Designing a minibinder against a PBP domain-containing protein

The target is a PBP domain-containing protein from Balneolaceae.

Target sequence: MKNLLFLIIFTVAAATQVNAQTYKVIVNSANSTESISKKDLSDIFLKKQTSWKDGTSATPVDLGTRSTTRAAFTLDVHGQSIGAIRSYWQEASFSGSATPPLERKSDADVVAFVSAYPGAVGYVSDATDVSGVKVLTVK

Starting binder sequence: SKKEREKKEEKLLKEFLKKIERIKRNYLKFQRKQRESDMAGGGELTPEGEKLERQGFRNFLKYIEKEQEKFLKKLEEA

Backbone model:
């Protein structure tokens, strides 16, 4: 009895921890979007899509290259390593077709940027205070 | 017709060299910005950072090679 109850509790806890996101995606409070697919989010950050559905310019902002939150976002949303995404931006730079998103050093700086710019989208650690901006559901 | 072909070939070469110079400039600018971001804590590049820079240089050479192939095909058609 006791061991069976422990196994059930551990299994449920492990499953919820494995499925927990380590980041949240934030947009300006004026943005009407409520949810977004990983593919559409990736297309915005890779500048394959440069506008929201309402026509407003999308302005992605990244955390710095040393950020573990950026590594988690990159793997989950783009399905690729940091190195693979670097190669993508390098090739875009060769052709002059696009430049990487602006970088911010901290979650607080990302929140401040997103709060100030109607078309901005960023991501922060799950624990970060996001008062003043809107959290997107990532599907 | 011989003079016209030589003039066309010279124009193609000038355009190619101009494109290569632009690509080189963009590569160096990208590498400089990337190194600055990677080193934002101070100090030297890590072994991982050095590996990524080598991959970046290989990507640059590969991109140049593709442009050379396009140029050579245009010369052949001239």
């Amino acid at each position: 009895m006791k061991n069976l109850l422990f196994l059930i509790i551990f299994t449920v806890a492990a499953a919820t921890q494995v499925n927990a996101q380590t980041y949240k995606v934030i947009v300006n409070s004026a943005n009407s979007t409520e949810s977004i697919s990983k593919k559409d989010l990736s297309d915005i950050f890779l500048k394959k899509q440069t506008s929201w559905k309402d026509g407003t310019s999308a302005t992605p902002v990244d955390l710095g290259t040393r950020s573990t939150t950026r590594a988690a976002f990159t793997l989950d949303v783009h399905g690729q390593s940091i190195g693979a995404i670097r190669s993508y931006w390098q090739e875009a730079s060769f052709s002059g077709s696009a430049t990487p998103p602006l970088e911010r050093k901290s979650d607080a700086d990302v929140v401040a940027f997103v709060s100030a710019y109607p078309g901005a989208v960023g991501y922060v650690s799950d624990a970060t205070d996001v008062s003043g901006v809107k959290v997107l559901t990532v599907k | 017709s011989k003079k016209e072909r030589e003039k066309k070939e010279e124009k193609l070469l000038k355009e190619f060299l101009k494109k290569i110079e632009r690509i080189k400039r963009n590569y160096l600018k990208f590498q400089r910005k990337q190194r600055e971001s990677d080193m934002a804590g101070g100090g030297e590049l890590t072994p991982e950072g050095e590996k990524l820079e080598r991959q970046g240089f290989r990507n640059f050479l590969k991109y140049i090679e593709k442009e050379q192939e396009k140029f050579l095909k245009k010369l052949e058609e001239a």

Every structure and outcome here is a computed prediction, and none has been confirmed by experiment.

1. The first variant changes the binder's K to L at position 3, I to L at position 23 and L to H at position 52. In the parent sequence, K3 has no steady contact, I23 rests against target F94, and L52 lies against target R86. The variant is predicted to underperform the parent by a wide margin, with no reliable bound arrangement. Polar histidine may cover the arginine's carbon chain poorly, though the three effects cannot be separated.

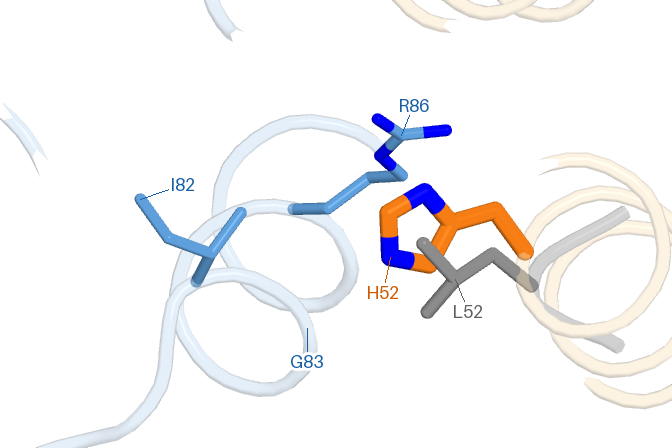
L to H at position 52, overlaid on the parent's pose, with the old side chain gray, the new one orange, and target I82, G83 and R86 blue. Here and below, any dashes link polar atoms that lie close in one sampled model; the text follows the consensus of the predictions, so the two can differ.

2. Next comes G to K at position 43, a binder loop site with no steady target contact. The change is predicted to benefit binding, and it joins the parent sequence. The lysine finds no partner either, but binder F30 now reaches target P100, a backbone hydrogen bond to target R66 shifts from binder D38 to M39, and binder N26 loses its backbone bond to target S93. Replacing a flexible glycine may help indirectly by restricting the loop's shape.

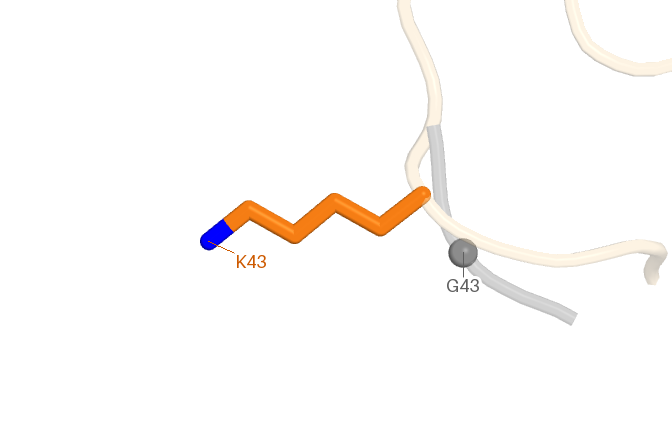
G to K at position 43, with no target residue near enough to draw.

3. This variant changes Y to N at position 27 and F to A at position 30, in the binder's first helix. Y27 touches target F94, while F30 nestles among target R86, W89, Q90, S93 and P100. Predicted binding is far worse, and the binder cannot be placed with confidence. Removing both aromatic rings probably leaves too little nonpolar surface against the target helix.

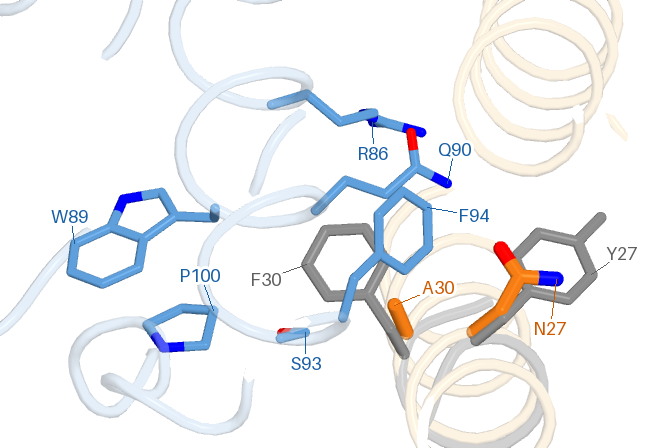
F to A at position 30 and Y to N at position 27, overlaid on the parent's pose beside target R86, W89, Q90, S93, F94 and P100.

4. The changes are I to W at position 23 and Y to A at position 63. Both original residues contact target F94, and Y63 also meets target E91. Together they sharply weaken predicted binding and leave the complex uncertain. Tryptophan may crowd one side of F94, alanine may expose another, or both.

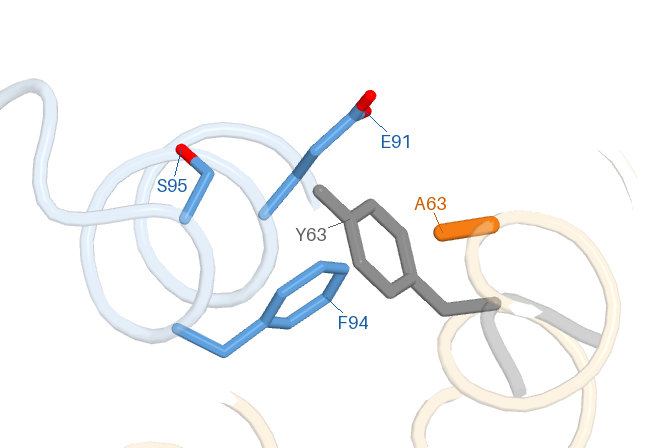
Y to A at position 63, with target E91, F94 and S95.

5. Here E to P at position 44 accompanies A to V at position 78, the binder's last residue. Neither original residue has a steady contact. Put simply, the binder is expected to stick more tightly, and both changes are kept. P44 only grazes target R66, but binder K43 now lies against that arginine, and binder D38 takes back the backbone bond to it from M39. Proline may stiffen the loop in a useful shape, although a contribution from valine cannot be excluded.

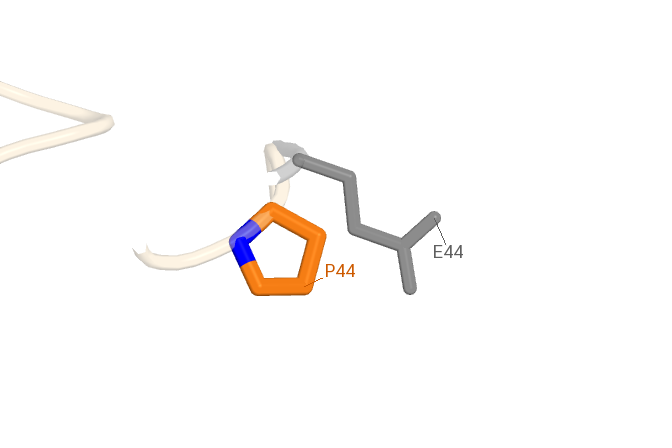
E to P at position 44, with no target residue within drawing range.

6. In the binder's second helix, G to L at position 56 replaces a residue whose backbone hydrogen bonds to target Q90. This variant falls far short of the parent in predicted binding, and no convincing complex emerges. Glycine probably lets the helices approach closely, leaving no room for a leucine side chain.

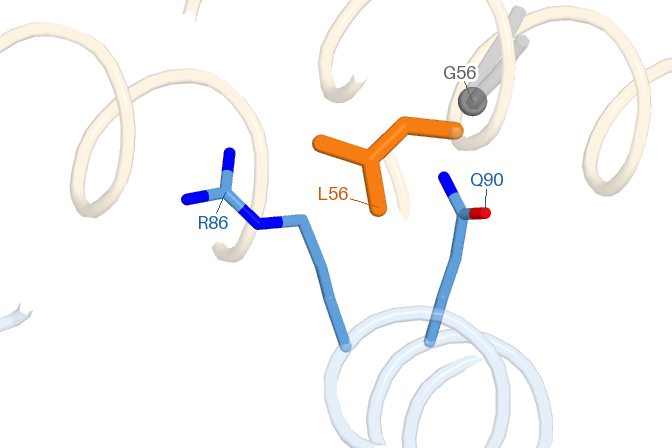
G to L at position 56, overlaid on the parent's pose near target R86 and Q90.

7. This variant combines Q to E at position 34, D to I at position 38 and L to Q at position 52. All three original residues contact target R86, D38 through a salt bridge, and D38 also hydrogen bonds to target T65 and R66. The set is predicted to be highly detrimental to binding, with no dependable placement. Isoleucine cannot form a salt bridge, a plausible cause that the new negative charge at 34 apparently does not offset.

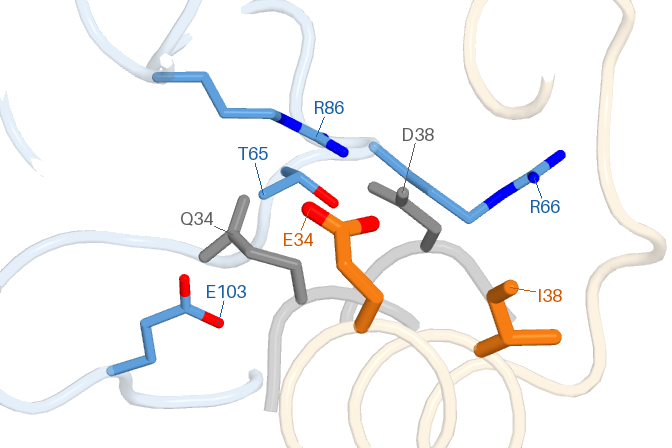
D to I at position 38 and Q to E at position 34, overlaid on the parent's pose with target T65, R66, R86 and E103.

8. The change is S to N at position 37. The binder's serine sits against target T65, hydrogen bonding to its backbone and side chain as well as to target E103. The variant binds far worse in the prediction. Asparagine keeps the E103 bond but loses the T65 contacts, and neighboring binder D38 loses its backbone bond to T65. The larger amide probably cannot fit where the small hydroxyl does.

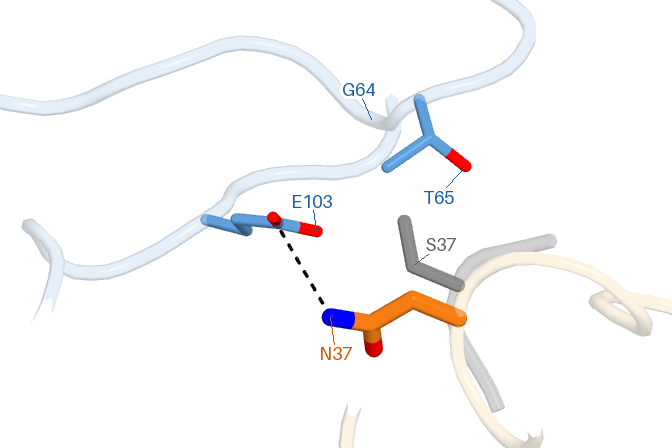
S to N at position 37, with target G64, T65 and E103.

9. Now I to L at position 23 is paired with K to N at position 43. In the parent, I23 touches target F94 and K43 leans on target R66. The pair greatly weakens modelled binding, leaving no trustworthy arrangement. Both variants containing L23 fare badly, which hints that isoleucine's branching matters, but neither tests that change alone.

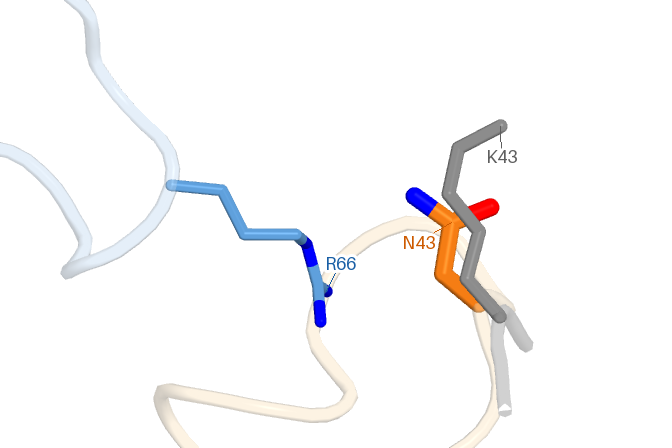
K to N at position 43, with target R66.

10. This variant changes N to H at position 26 and F to L at position 60. N26 hydrogen bonds to the backbone of target S93, and F60 presses against target F94. The binder is expected to stick much less tightly, and its position is unresolved. Histidine may miss the hydrogen bond geometry, or leucine may cover F94 less fully than a ring does.

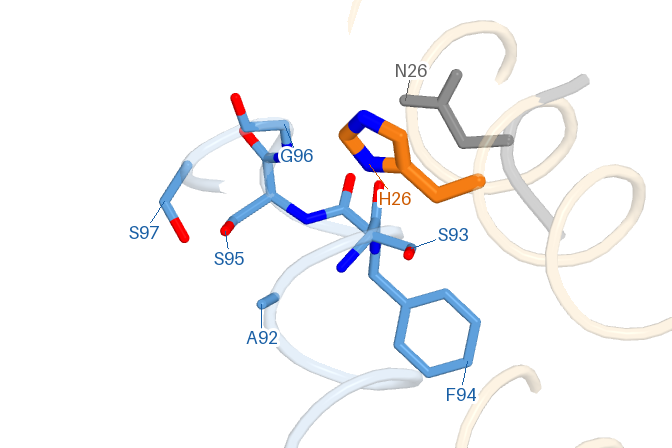
N to H at position 26, overlaid on the parent's pose beside target A92 through S97.

11. Next, L to K at position 52 comes with F to N at position 60. The original residues lie against target R86 and F94, respectively. The variant is predicted to underperform the parent badly, without a reliable binding mode. Lysine could repel the positively charged R86, while asparagine offers F94 little hydrophobic surface.

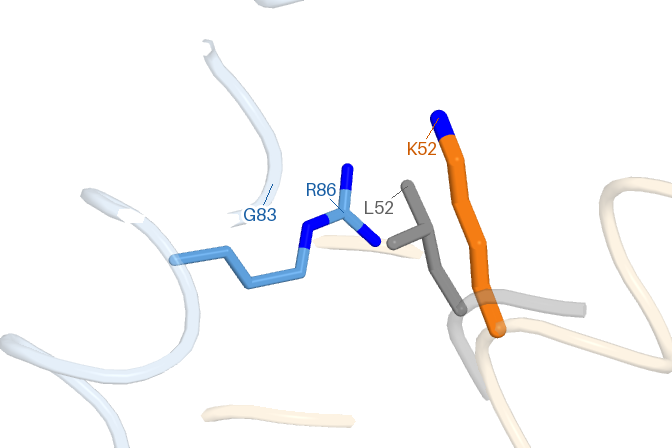
L to K at position 52, overlaid on the parent's pose near target G83 and R86.

12. A single change, D to Q at position 38, replaces the binder residue that forms a salt bridge with target R86 and hydrogen bonds to target T65 and R66. It is predicted to be very harmful to binding, and no clear complex forms. Glutamine can still hydrogen bond but is neutral and longer, suggesting that aspartate's charge, its short reach or both matter here.

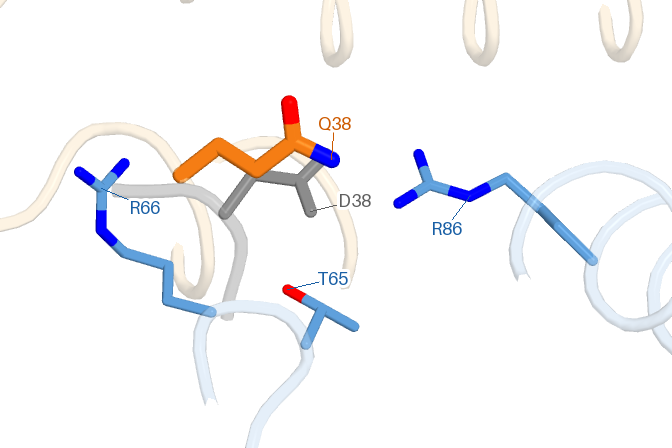
D to Q at position 38, overlaid on the parent's pose with target T65, R66 and R86.

13. The changes are N to Q at position 59, I to L at position 64 and E to A at position 77. N59 hydrogen bonds to target Q90 and touches target F94, while the other two have no steady contacts. Predicted binding is better, and all three enter the parent sequence. Q59 retains those contacts, adds a hydrogen bond to the backbone of target S87, and fits against S87 and Q90. Binder Y27 also gains contact with Q90. Glutamine's extra reach is a plausible explanation, though it is not tested alone.

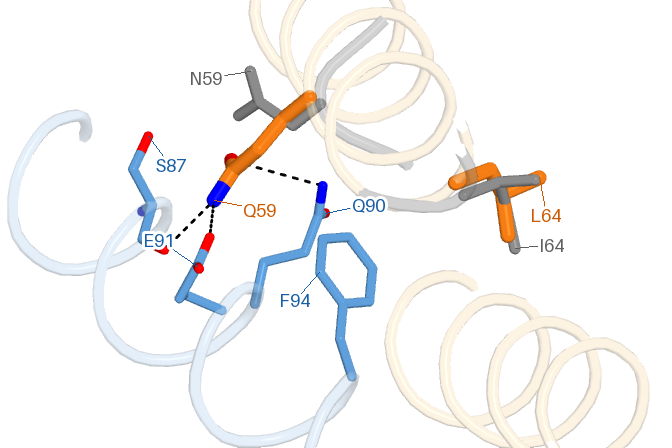
N to Q at position 59 and I to L at position 64, with target S87, Q90, E91 and F94.

14. This variant carries N to K at position 26, A to E at position 40 and Q to N at position 59. N26 bonds to the backbone of target S93, A40 brushes target R66, and Q59 contacts target S87, Q90 and F94. The combination severely weakens computed binding and gives no credible placement. Earlier parents form a complex with N59, so the changes at 26 or 40 probably contribute.

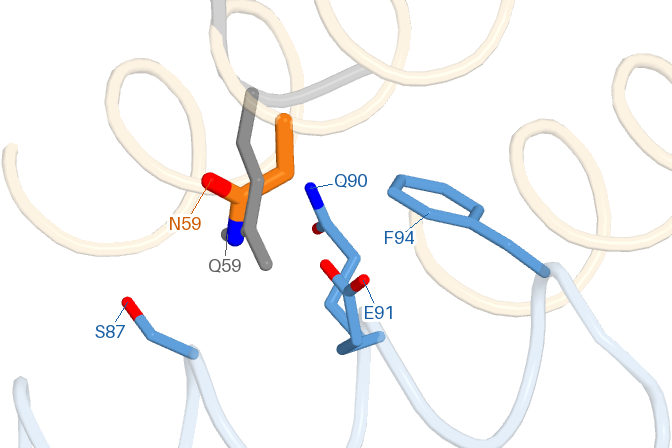
Q to N at position 59, overlaid on the parent's pose beside target S87, Q90, E91 and F94.

15. Three binder aromatics change: F to K at position 30, F to W at position 60 and Y to F at position 63. F30 occupies the patch around target W89, F60 and Y63 flank target F94, and Y63 also touches target E91. The binder is predicted to hold far less tightly, with its location uncertain. Burying a charge in place of F30 could be costly, but the other two changes may also disturb the fit.

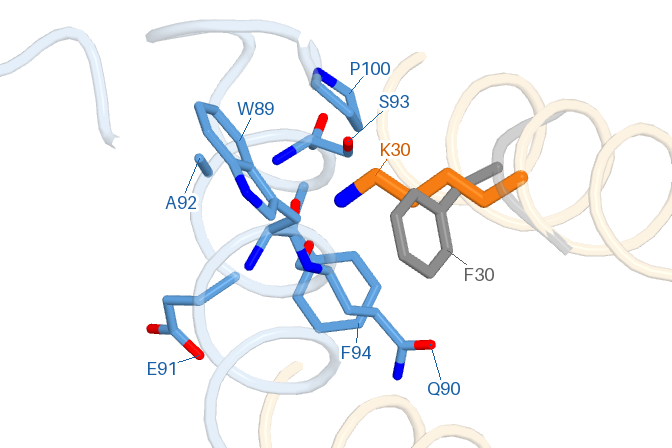
F to K at position 30, overlaid on the parent's pose with target W89 through F94 and P100.

16. This variant changes Y to W at position 27, D to E at position 38 and K to Y at position 43. Y27 touches target Q90 and F94, D38 bonds to target T65 and R86, and K43 rests on target R66 despite their like charges. The variant trails far behind the parent in predicted binding. W27 and Y43 keep the same packing partners, E38 keeps the salt bridge and gains a backbone bond to R66, and binder Q31 gains a hydrogen bond to R86. However, position 38 loses its bonds to T65, and binder S37 loses its backbone bond there. The longer glutamate may push this segment away from T65, suggesting that charge alone is not enough.

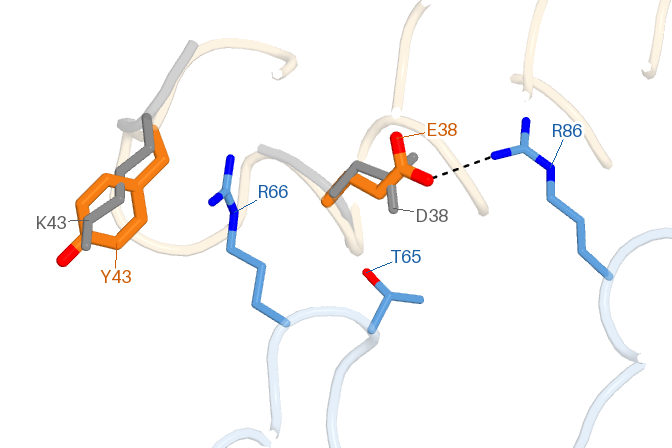
D to E at position 38 and K to Y at position 43, with target T65, R66 and R86.

The best design is variant 13, which has a confidently modelled interface and is predicted to bind far better than the start. It carries G to K at position 43, E to P at position 44, N to Q at position 59, I to L at position 64, E to A at position 77 and A to V at position 78.

Final binder sequence: SKKEREKKEEKLLKEFLKKIERIKRNYLKFQRKQRESDMAGGKPLTPEGEKLERQGFRQFLKYLEKEQEKFLKKLEAV

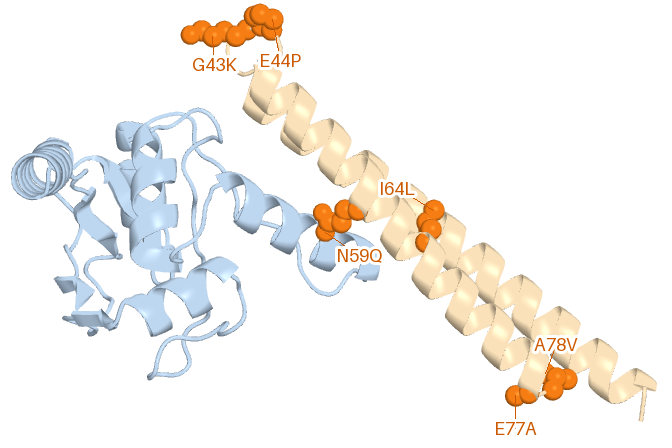
The whole final complex, with the target pale blue, the binder pale orange, and side chains that differ from the start as orange spheres.

Against this target, the predictions favor a close hydrophobic fit along the helix bearing F94. Binder I23, Y27, F60 and Y63 gather around that ring, F30 covers the patch by target W89 and P100, and L52 and Q34 lie against target R86. Binder N26 adds a hydrogen bond to the backbone of target S93. These positions change only in combinations, so their individual importance is uncertain, but every variant that alters them fares much worse.

The clearest preferences come from single changes: a small hydroxyl at binder position 37 for target T65 and E103, a short acidic side chain at 38 for target T65 and R86, and glycine at 56 beside target Q90. Predicted gains come with lysine at 43 and, alongside other changes, proline at 44 and glutamine at 59. The predictions thus favor a less flexible loop and a longer polar reach toward target S87, while avoiding extra bulk at 37, 38 or 56, polar replacements for the hydrophobic contacts, and the loss of hydrogen bonds to target T65.